# Mutating a minibinder against a Sen15 domain protein

The target was a tRNA-splicing endonuclease subunit Sen15 domain-containing protein from Cantharellales.

Target sequence: MEGHPCVRDPLLELCIAHHVSYKYNDLQTVCARYPKHAQSLFQTYNDMIYVQQWVDVNVVEIAELSRAIVTGRKAADEPMRIVVPCSLSENLSIKWLNDVFQNCSPIPNEIWIGIVGDDSSMVYYKLSKGIVKPPM

Starting binder: MSDLSPEEQLRRFAEAQNFSDERYEFFISELENHIDEDDFKIALQALKDEDGEDWIIIHYDDGGTPSALLYRLN

Modelled complex:
Amino acid sequence: MEGHPCVRDPLLELCIAHHVSYKYNDLQTVCARYPKHAQSLFQTYNDMIYVQQWVDVNVVEIAELSRAIVTGRKAADEPMRIVVPCSLSENLSIKWLNDVFQNCSPIPNEIWIGIVGDDSSMVYYKLSKGIVKPPM
Amino acid sequence: MSDLSPEEQLRRFAEAQNFSDERYEFFISELENHIDEDDFKIALQALKDEDGEDWIIIHYDDGGTPSALLYRLN
């Protein structure tokens, strides 16, 4: 936010003063809808914004997967990335990973898995799906 | 052998999995296109998903980012 502390807009002032709280309230609503994944979603969202300092970070619900993902860019001139928050204890199947690709529009060539450990550590793992089916 | 080149690792994997010549050449091309020749640490995995579909997974390091390529065979 440039021009701090210009606070003429009440909503803008609330966003500045409670930046995490405003986004957290929106995130809290999504977390309440998908409580099984709430911790990993919250940790990944905050890591992307505050540790990785990504921009245009948004939470997107995908009903077909019964969870939310996070989109964002490493910088304003970088392509958007799709990050799927997961806990380290979660058992992810290859079928499920393929379903993630299929339920993004447009279908991405790559996604990232944000793996959240019990100590709140984060690891990002890139997954790319082959465009061409291997010959028999 | 952790010191094997990606090409040699693929050759051994292809032999163990009985790849056709065409399939082997496909994966050689995929390694060349996606994995930096300076990155010698890959892992190859064949597995079957819960729907019975067969997959090849190539795990590699992309400039410090753990990465994988996923290929469905059927």

All structures and binding changes described here were computed, and none was observed experimentally.

## Serine in place of Glu22, threonine in place of Pro66

This candidate was a poorer predicted binder than its parent, the starting design. The binder's Ser22, in helix 2, still touched target Pro135. Its Thr66, in strand 3, kept proline's packing on target Tyr125 and backbone hydrogen bond with target Lys126. Binder Glu50 lost its hydrogen bond to target Ser93, but the contacts offered no clear explanation.

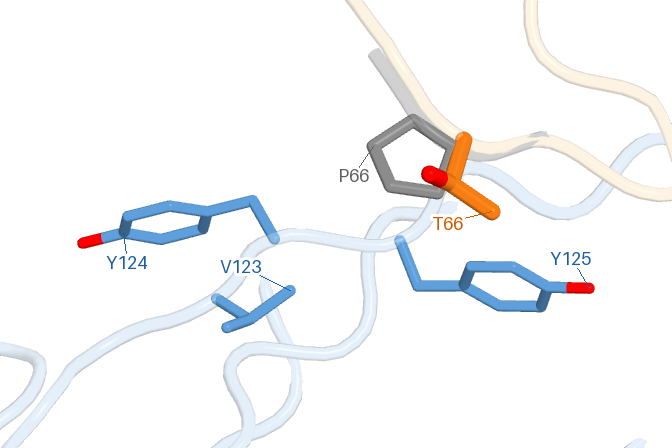
Threonine in place of Pro66 near target Val123, Tyr124 and Tyr125, with the old side chain gray, the new orange and target residues blue. Here and below, any dashes link polar atoms that lie close in one sampled model; the text goes by what most predictions agree on, which may be fewer bonds.

## Serine in place of Glu22, alanine in place of Leu47

Predicted binding was essentially unchanged, and the parent stayed. Ser22 again met target Pro135, while shortening Leu47 in strand 1 nearly removed its contact with target Ile94. Serine's apparent harmlessness suggested that Thr66 had been the earlier liability.

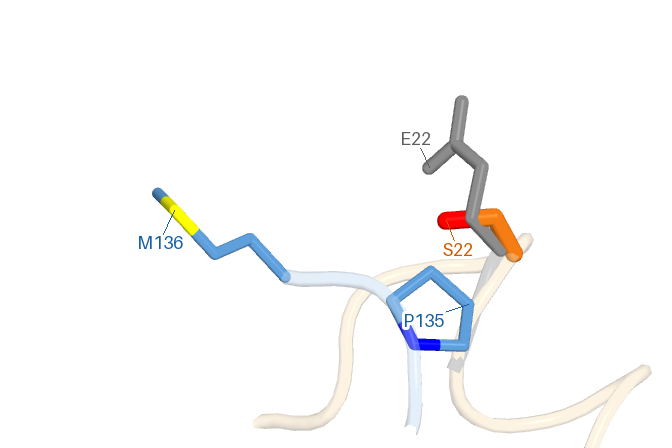
Serine in place of Glu22, beside target Pro135 and Met136.

## Tyrosine in place of Arg23, phenylalanine in place of Leu70, glutamate in place of Asn74

These mutations were predicted to impair binding severely. Phe70 in strand 3 added packing around target Leu97 and Phe101, and terminal Glu74 reached target Lys133. However, Arg23 in helix 2 had hydrogen-bonded to the backbone of target Pro135, whereas tyrosine lay against target Val132 and Pro134. The binder's Ser20 and Phe26 also lost contacts with the target's tail, a loosening that may have outweighed the gains.

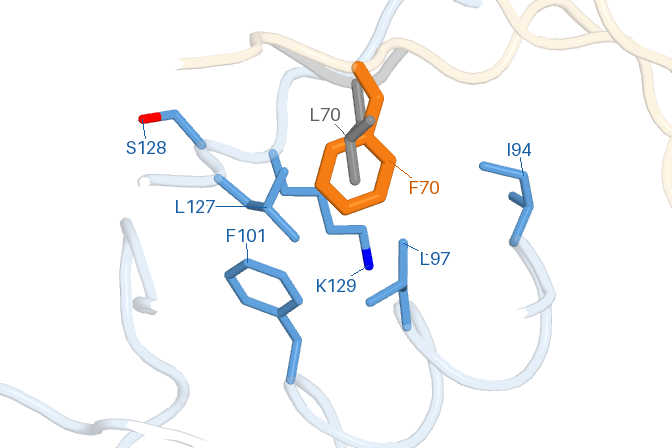
Phenylalanine in place of Leu70, among target Leu97, Phe101 and Leu127.

## Asparagine in place of Arg23, valine in place of Leu44, alanine in place of Ser67

The candidate was a far poorer predicted binder and could not be placed reliably on the target. Asparagine probably lacked arginine's reach toward the tail. Yet Ser67 in strand 3 had touched target Lys126, and Leu44 in strand 1, though without steady target contact, may have supported the fold.

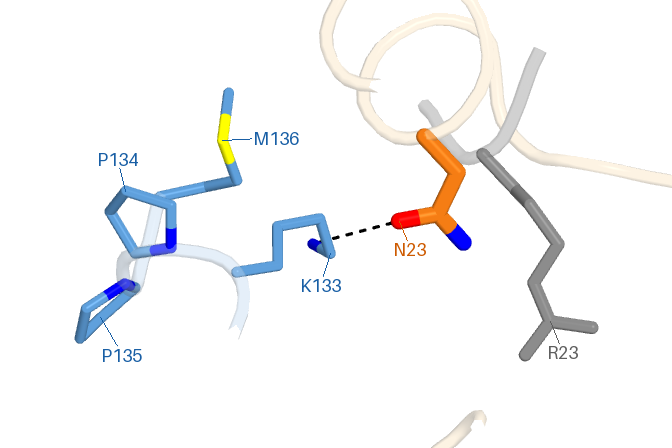
Asparagine in place of Arg23, near target Pro134, Pro135 and Met136.

## Valine in place of Leu70, glutamate in place of Tyr71

This pair was predicted to impair binding greatly, leaving no credible arrangement of the complex. In strand 3, Leu70 had formed backbone hydrogen bonds with target Ser128 and Gly130, and Tyr71 had covered target Gly130 and Pro134. A carboxylate was plausibly a poor substitute for a ring against proline.

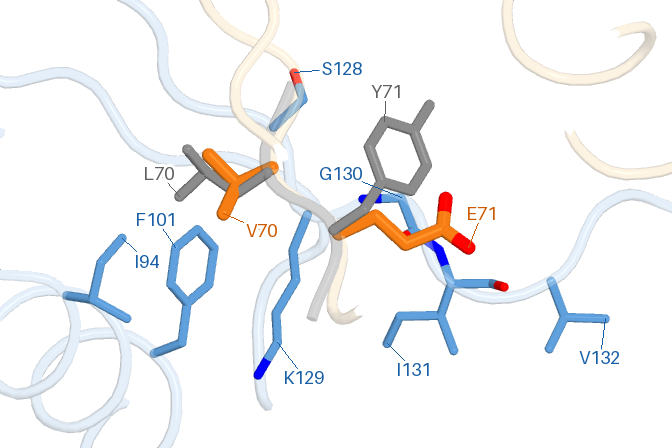
Valine in place of Leu70 and glutamate in place of Tyr71, near target Ser128, Gly130 and Val132.

## Leucine in place of Ile57, glycine in place of Ser67, isoleucine in place of Leu73

Here too the candidate was a much poorer predicted binder. Position 57 in strand 2 lost target Ile94, and loop position 73 moved from target Pro134 to Val132. Gly67 made a backbone hydrogen bond to target Tyr125, but binder Asp62 lost its salt bridge with target Lys126. Glycine's flexibility may also have destabilized the strand.

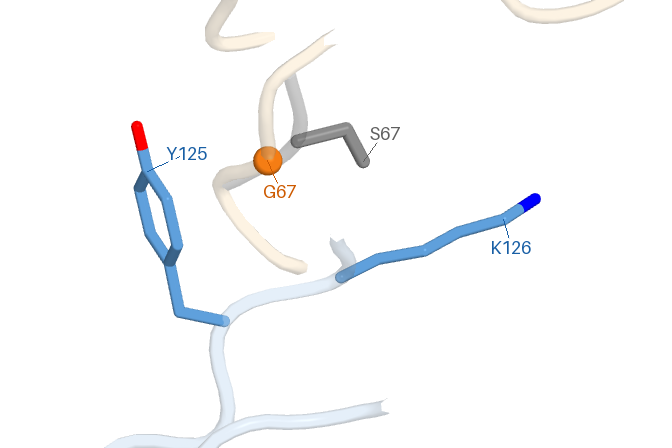
Glycine in place of Ser67, beside target Tyr125 and Lys126.

## Alanine in place of Glu22, leucine in place of Ile28, isoleucine in place of Leu69

Together these were predicted to improve binding, and the candidate became the parent. Ile69 in strand 3 rested against target Ser128, which leucine had only grazed. In helix 2, Ala22 only brushed target Pro135, and position 28 still made no steady contact. Binder Phe26 shifted from target Val132 to Ile131, and binder Arg72 gained a backbone hydrogen bond with target Lys133. Alanine and leucine suit helices and isoleucine suits strands, so all three may have helped.

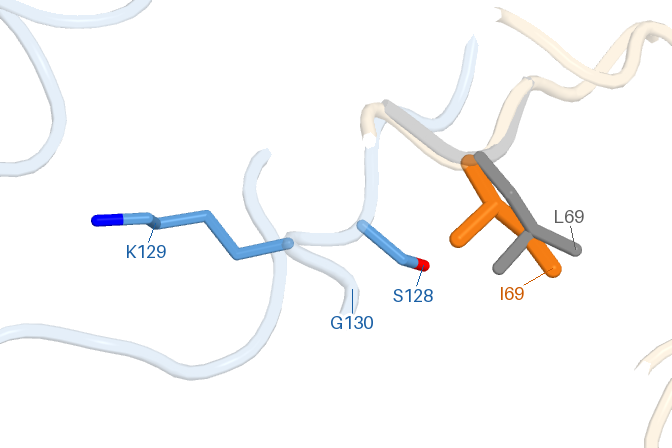
Isoleucine in place of Leu69, near target Ser128, Lys129 and Gly130.

## Phenylalanine in place of Ile57, tyrosine in place of Ser67

The result was a far poorer predicted binder with no dependable binding position. Ile57 had met target Ile94, and Ser67 target Lys126. Rings may have crowded these sites, although smaller replacements had also appeared in poorer candidates.

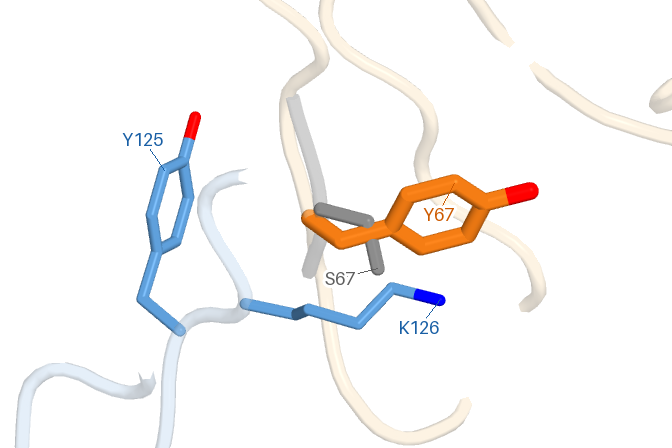
Tyrosine in place of Ser67, beside target Tyr125 and Lys126.

## Tyrosine in place of Arg23, leucine in place of Tyr60

These mutations were predicted to impair binding. Tyr23 again settled on target Val132, and the hydrogen bonds from binder positions 20 and 23 to the tail disappeared. Tyr60 in strand 2 had only skimmed target Lys126, making arginine's removal the likelier cause.

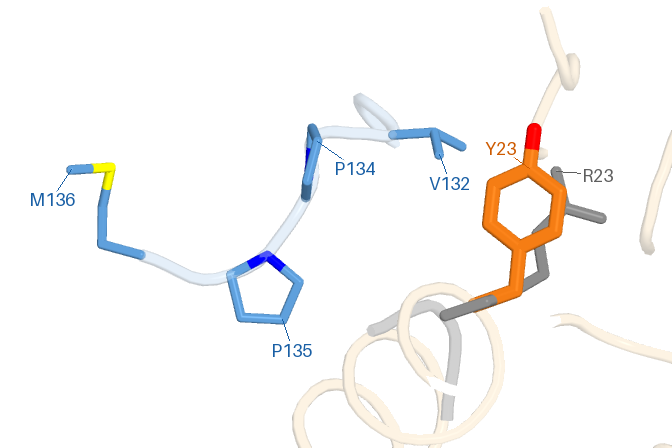
Tyrosine in place of Arg23, near target Val132, Pro134 and Pro135.

## Asparagine in place of Arg23, proline in place of Leu70

Predicted binding was severely impaired, and the complex remained uncertain. Leu70 in this parent touched target Ile94 besides pairing with target Ser128 and Gly130. Proline has no amide hydrogen to donate and probably disrupted that pairing, compounding the loss of arginine.

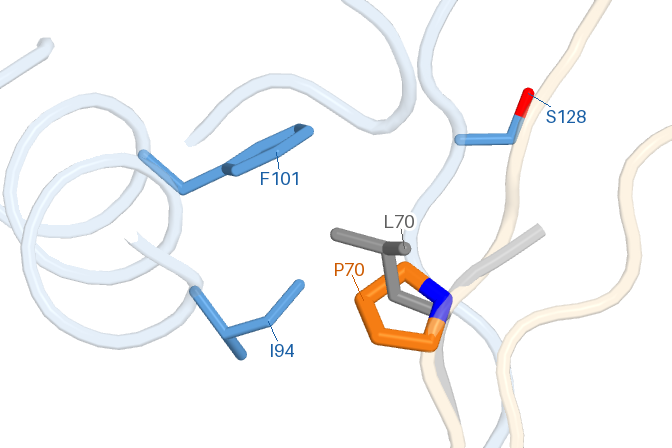
Proline in place of Leu70, overlaid on the parent's pose near target Ile94, Phe101 and Ser128.

## Isoleucine in place of Arg23, arginine in place of Glu50

This was a much poorer predicted binder. Neither new residue held steady contact, and the binder's Ser20, Phe26 and Phe27 each lost an interaction with the tail. Isoleucine could not supply arginine's hydrogen bond. Glu50 had lain in a loop near target Lys95, which may have repelled a positive replacement.

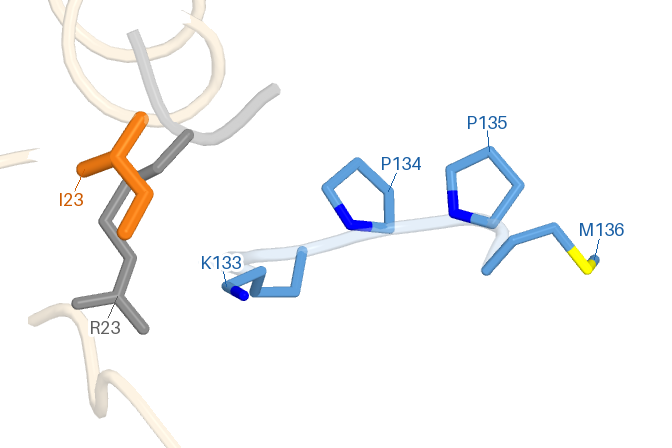
Isoleucine in place of Arg23, near target Pro134, Pro135 and Met136.

## Glutamine in place of Glu50, phenylalanine in place of Tyr60

Though conservative, these mutations were predicted to impair binding sharply. Gln50 packed against target Lys95, and Phe60 lost tyrosine's faint contact with target Lys126. The binder shifted, breaking the tail hydrogen bonds of Ser20 and Arg23. The local contacts did not explain that movement.

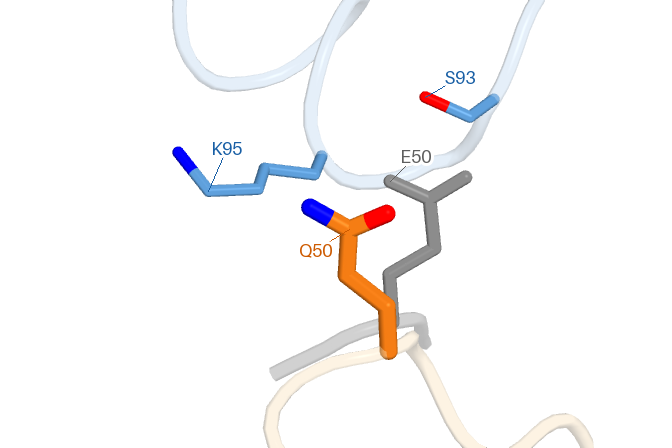
Glutamine in place of Glu50, beside target Ser93 and Lys95.

## Aspartate in place of Thr65, glutamate in place of Leu73

The candidate was a far poorer predicted binder whose placement was unresolved. Thr65 in strand 3 had lightly touched target Trp112, Tyr124 and Lys126, while Leu73 had covered target Pro134. Charges beside these largely nonpolar surfaces were probably costly.

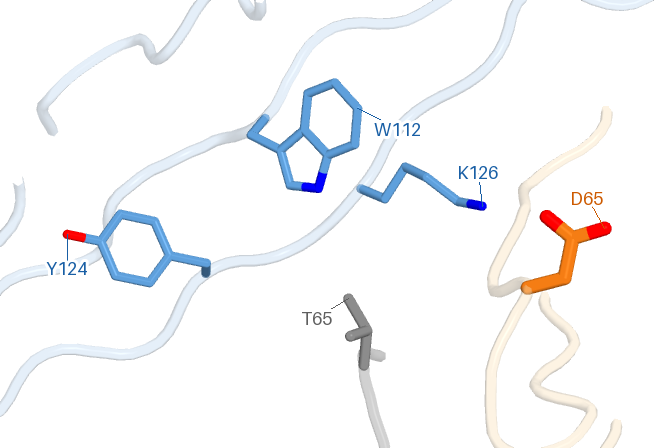
Aspartate in place of Thr65, overlaid on the parent's pose near target Trp112, Tyr124 and Lys126.

## Lysine in place of Tyr60, leucine in place of Asp62, asparagine in place of Leu70

This combination was predicted to impair binding heavily and gave no trustworthy complex. In strand 2, it removed Asp62's salt bridge partner charge and added a positive one near target Lys126. It also put a polar group beside target Ile94. Any of these could have contributed.

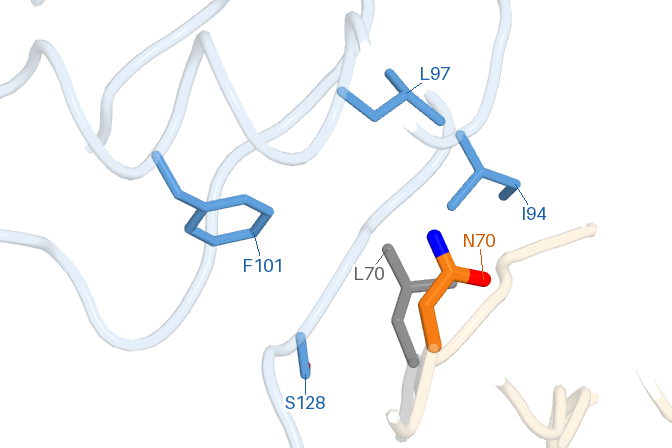
Asparagine in place of Leu70, overlaid on the parent's pose near target Ile94, Leu97 and Phe101.

## Proline in place of Glu37, glutamine in place of Arg72

This candidate was a better predicted binder and became the parent. Loop position 37 made no steady target contact before or after. Gln72 in strand 3 gave up arginine's packing on target Val132 and backbone bond with target Lys133, retaining only light contacts. The contacts therefore did not explain the gain. Proline may have stiffened the loop, or glutamine eased repulsion from target Lys129 and Lys133.

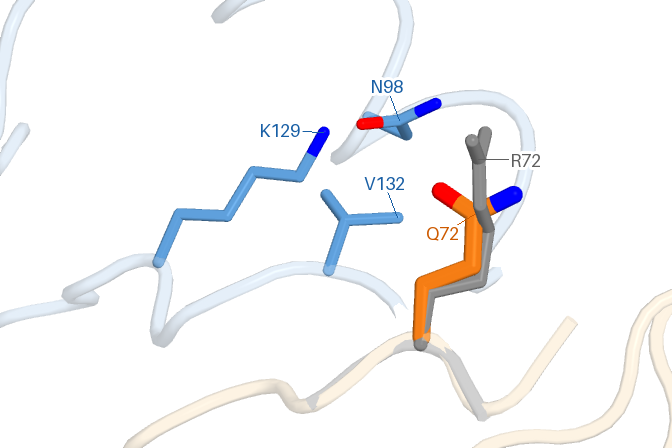
Glutamine in place of Arg72, near target Asn98, Lys129 and Val132.

## Arginine in place of His34, asparagine in place of Asp39

Predicted binding stayed about level, so the parent was kept. Neither original residue had steadily touched the target. Arg34 in helix 2 just reached target Ser128 and Gly130, while loop residue Asn39 remained uninvolved.

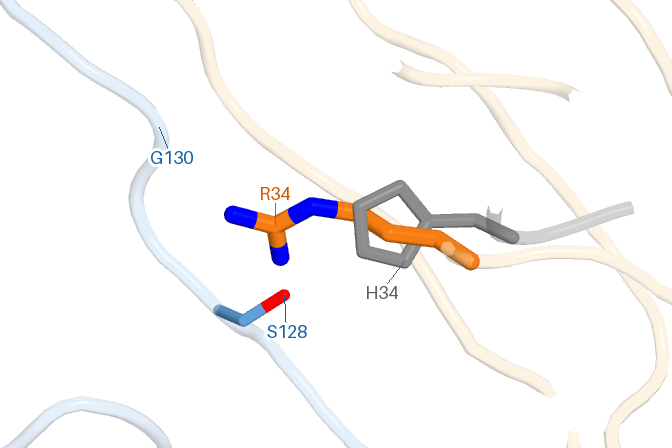
Arginine in place of His34, near target Ser128 and Gly130.

## The final design and the target's preferences

The best design carried Ala22, Leu28, Pro37, Ile69 and Gln72. It was a better predicted binder than the start, with a confidently modelled interface.

Final binder: MSDLSPEEQLRRFAEAQNFSDARYEFFLSELENHIDPDDFKIALQALKDEDGEDWIIIHYDDGGTPSAILYQLN

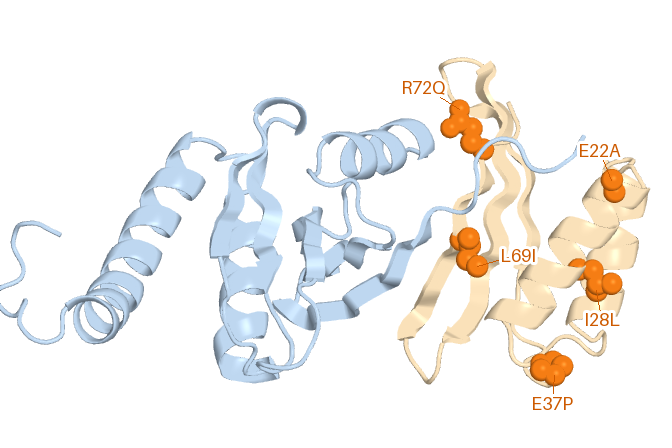
The final complex, with the target pale blue, the binder pale orange and side chains differing from the start as orange spheres.

The predictions favored a binder strand whose Pro66, Ala68 and Leu70 paired through the backbone with target Lys126, Ser128 and Gly130. The target's tail was held by hydrogen bonds from binder Ser20 and Arg23, and by nonpolar packing from Phe26, Phe27, Tyr71 and Leu73. Binder Ile57 and Trp55 covered target Ile94, while acidic Asp51 and Asp62 met target Lys95 and Lys126.

Because mutations always came in groups, individual preferences remained inferences. The predictions favored keeping the long hydrogen-bond donor at binder position 23, leucine at 70, isoleucine at 57, serine at 67, tyrosine at 60 and glutamate at 50. They disfavored proline at 70, charges against target Pro134, and added packing that came at the expense of the hold on the tail.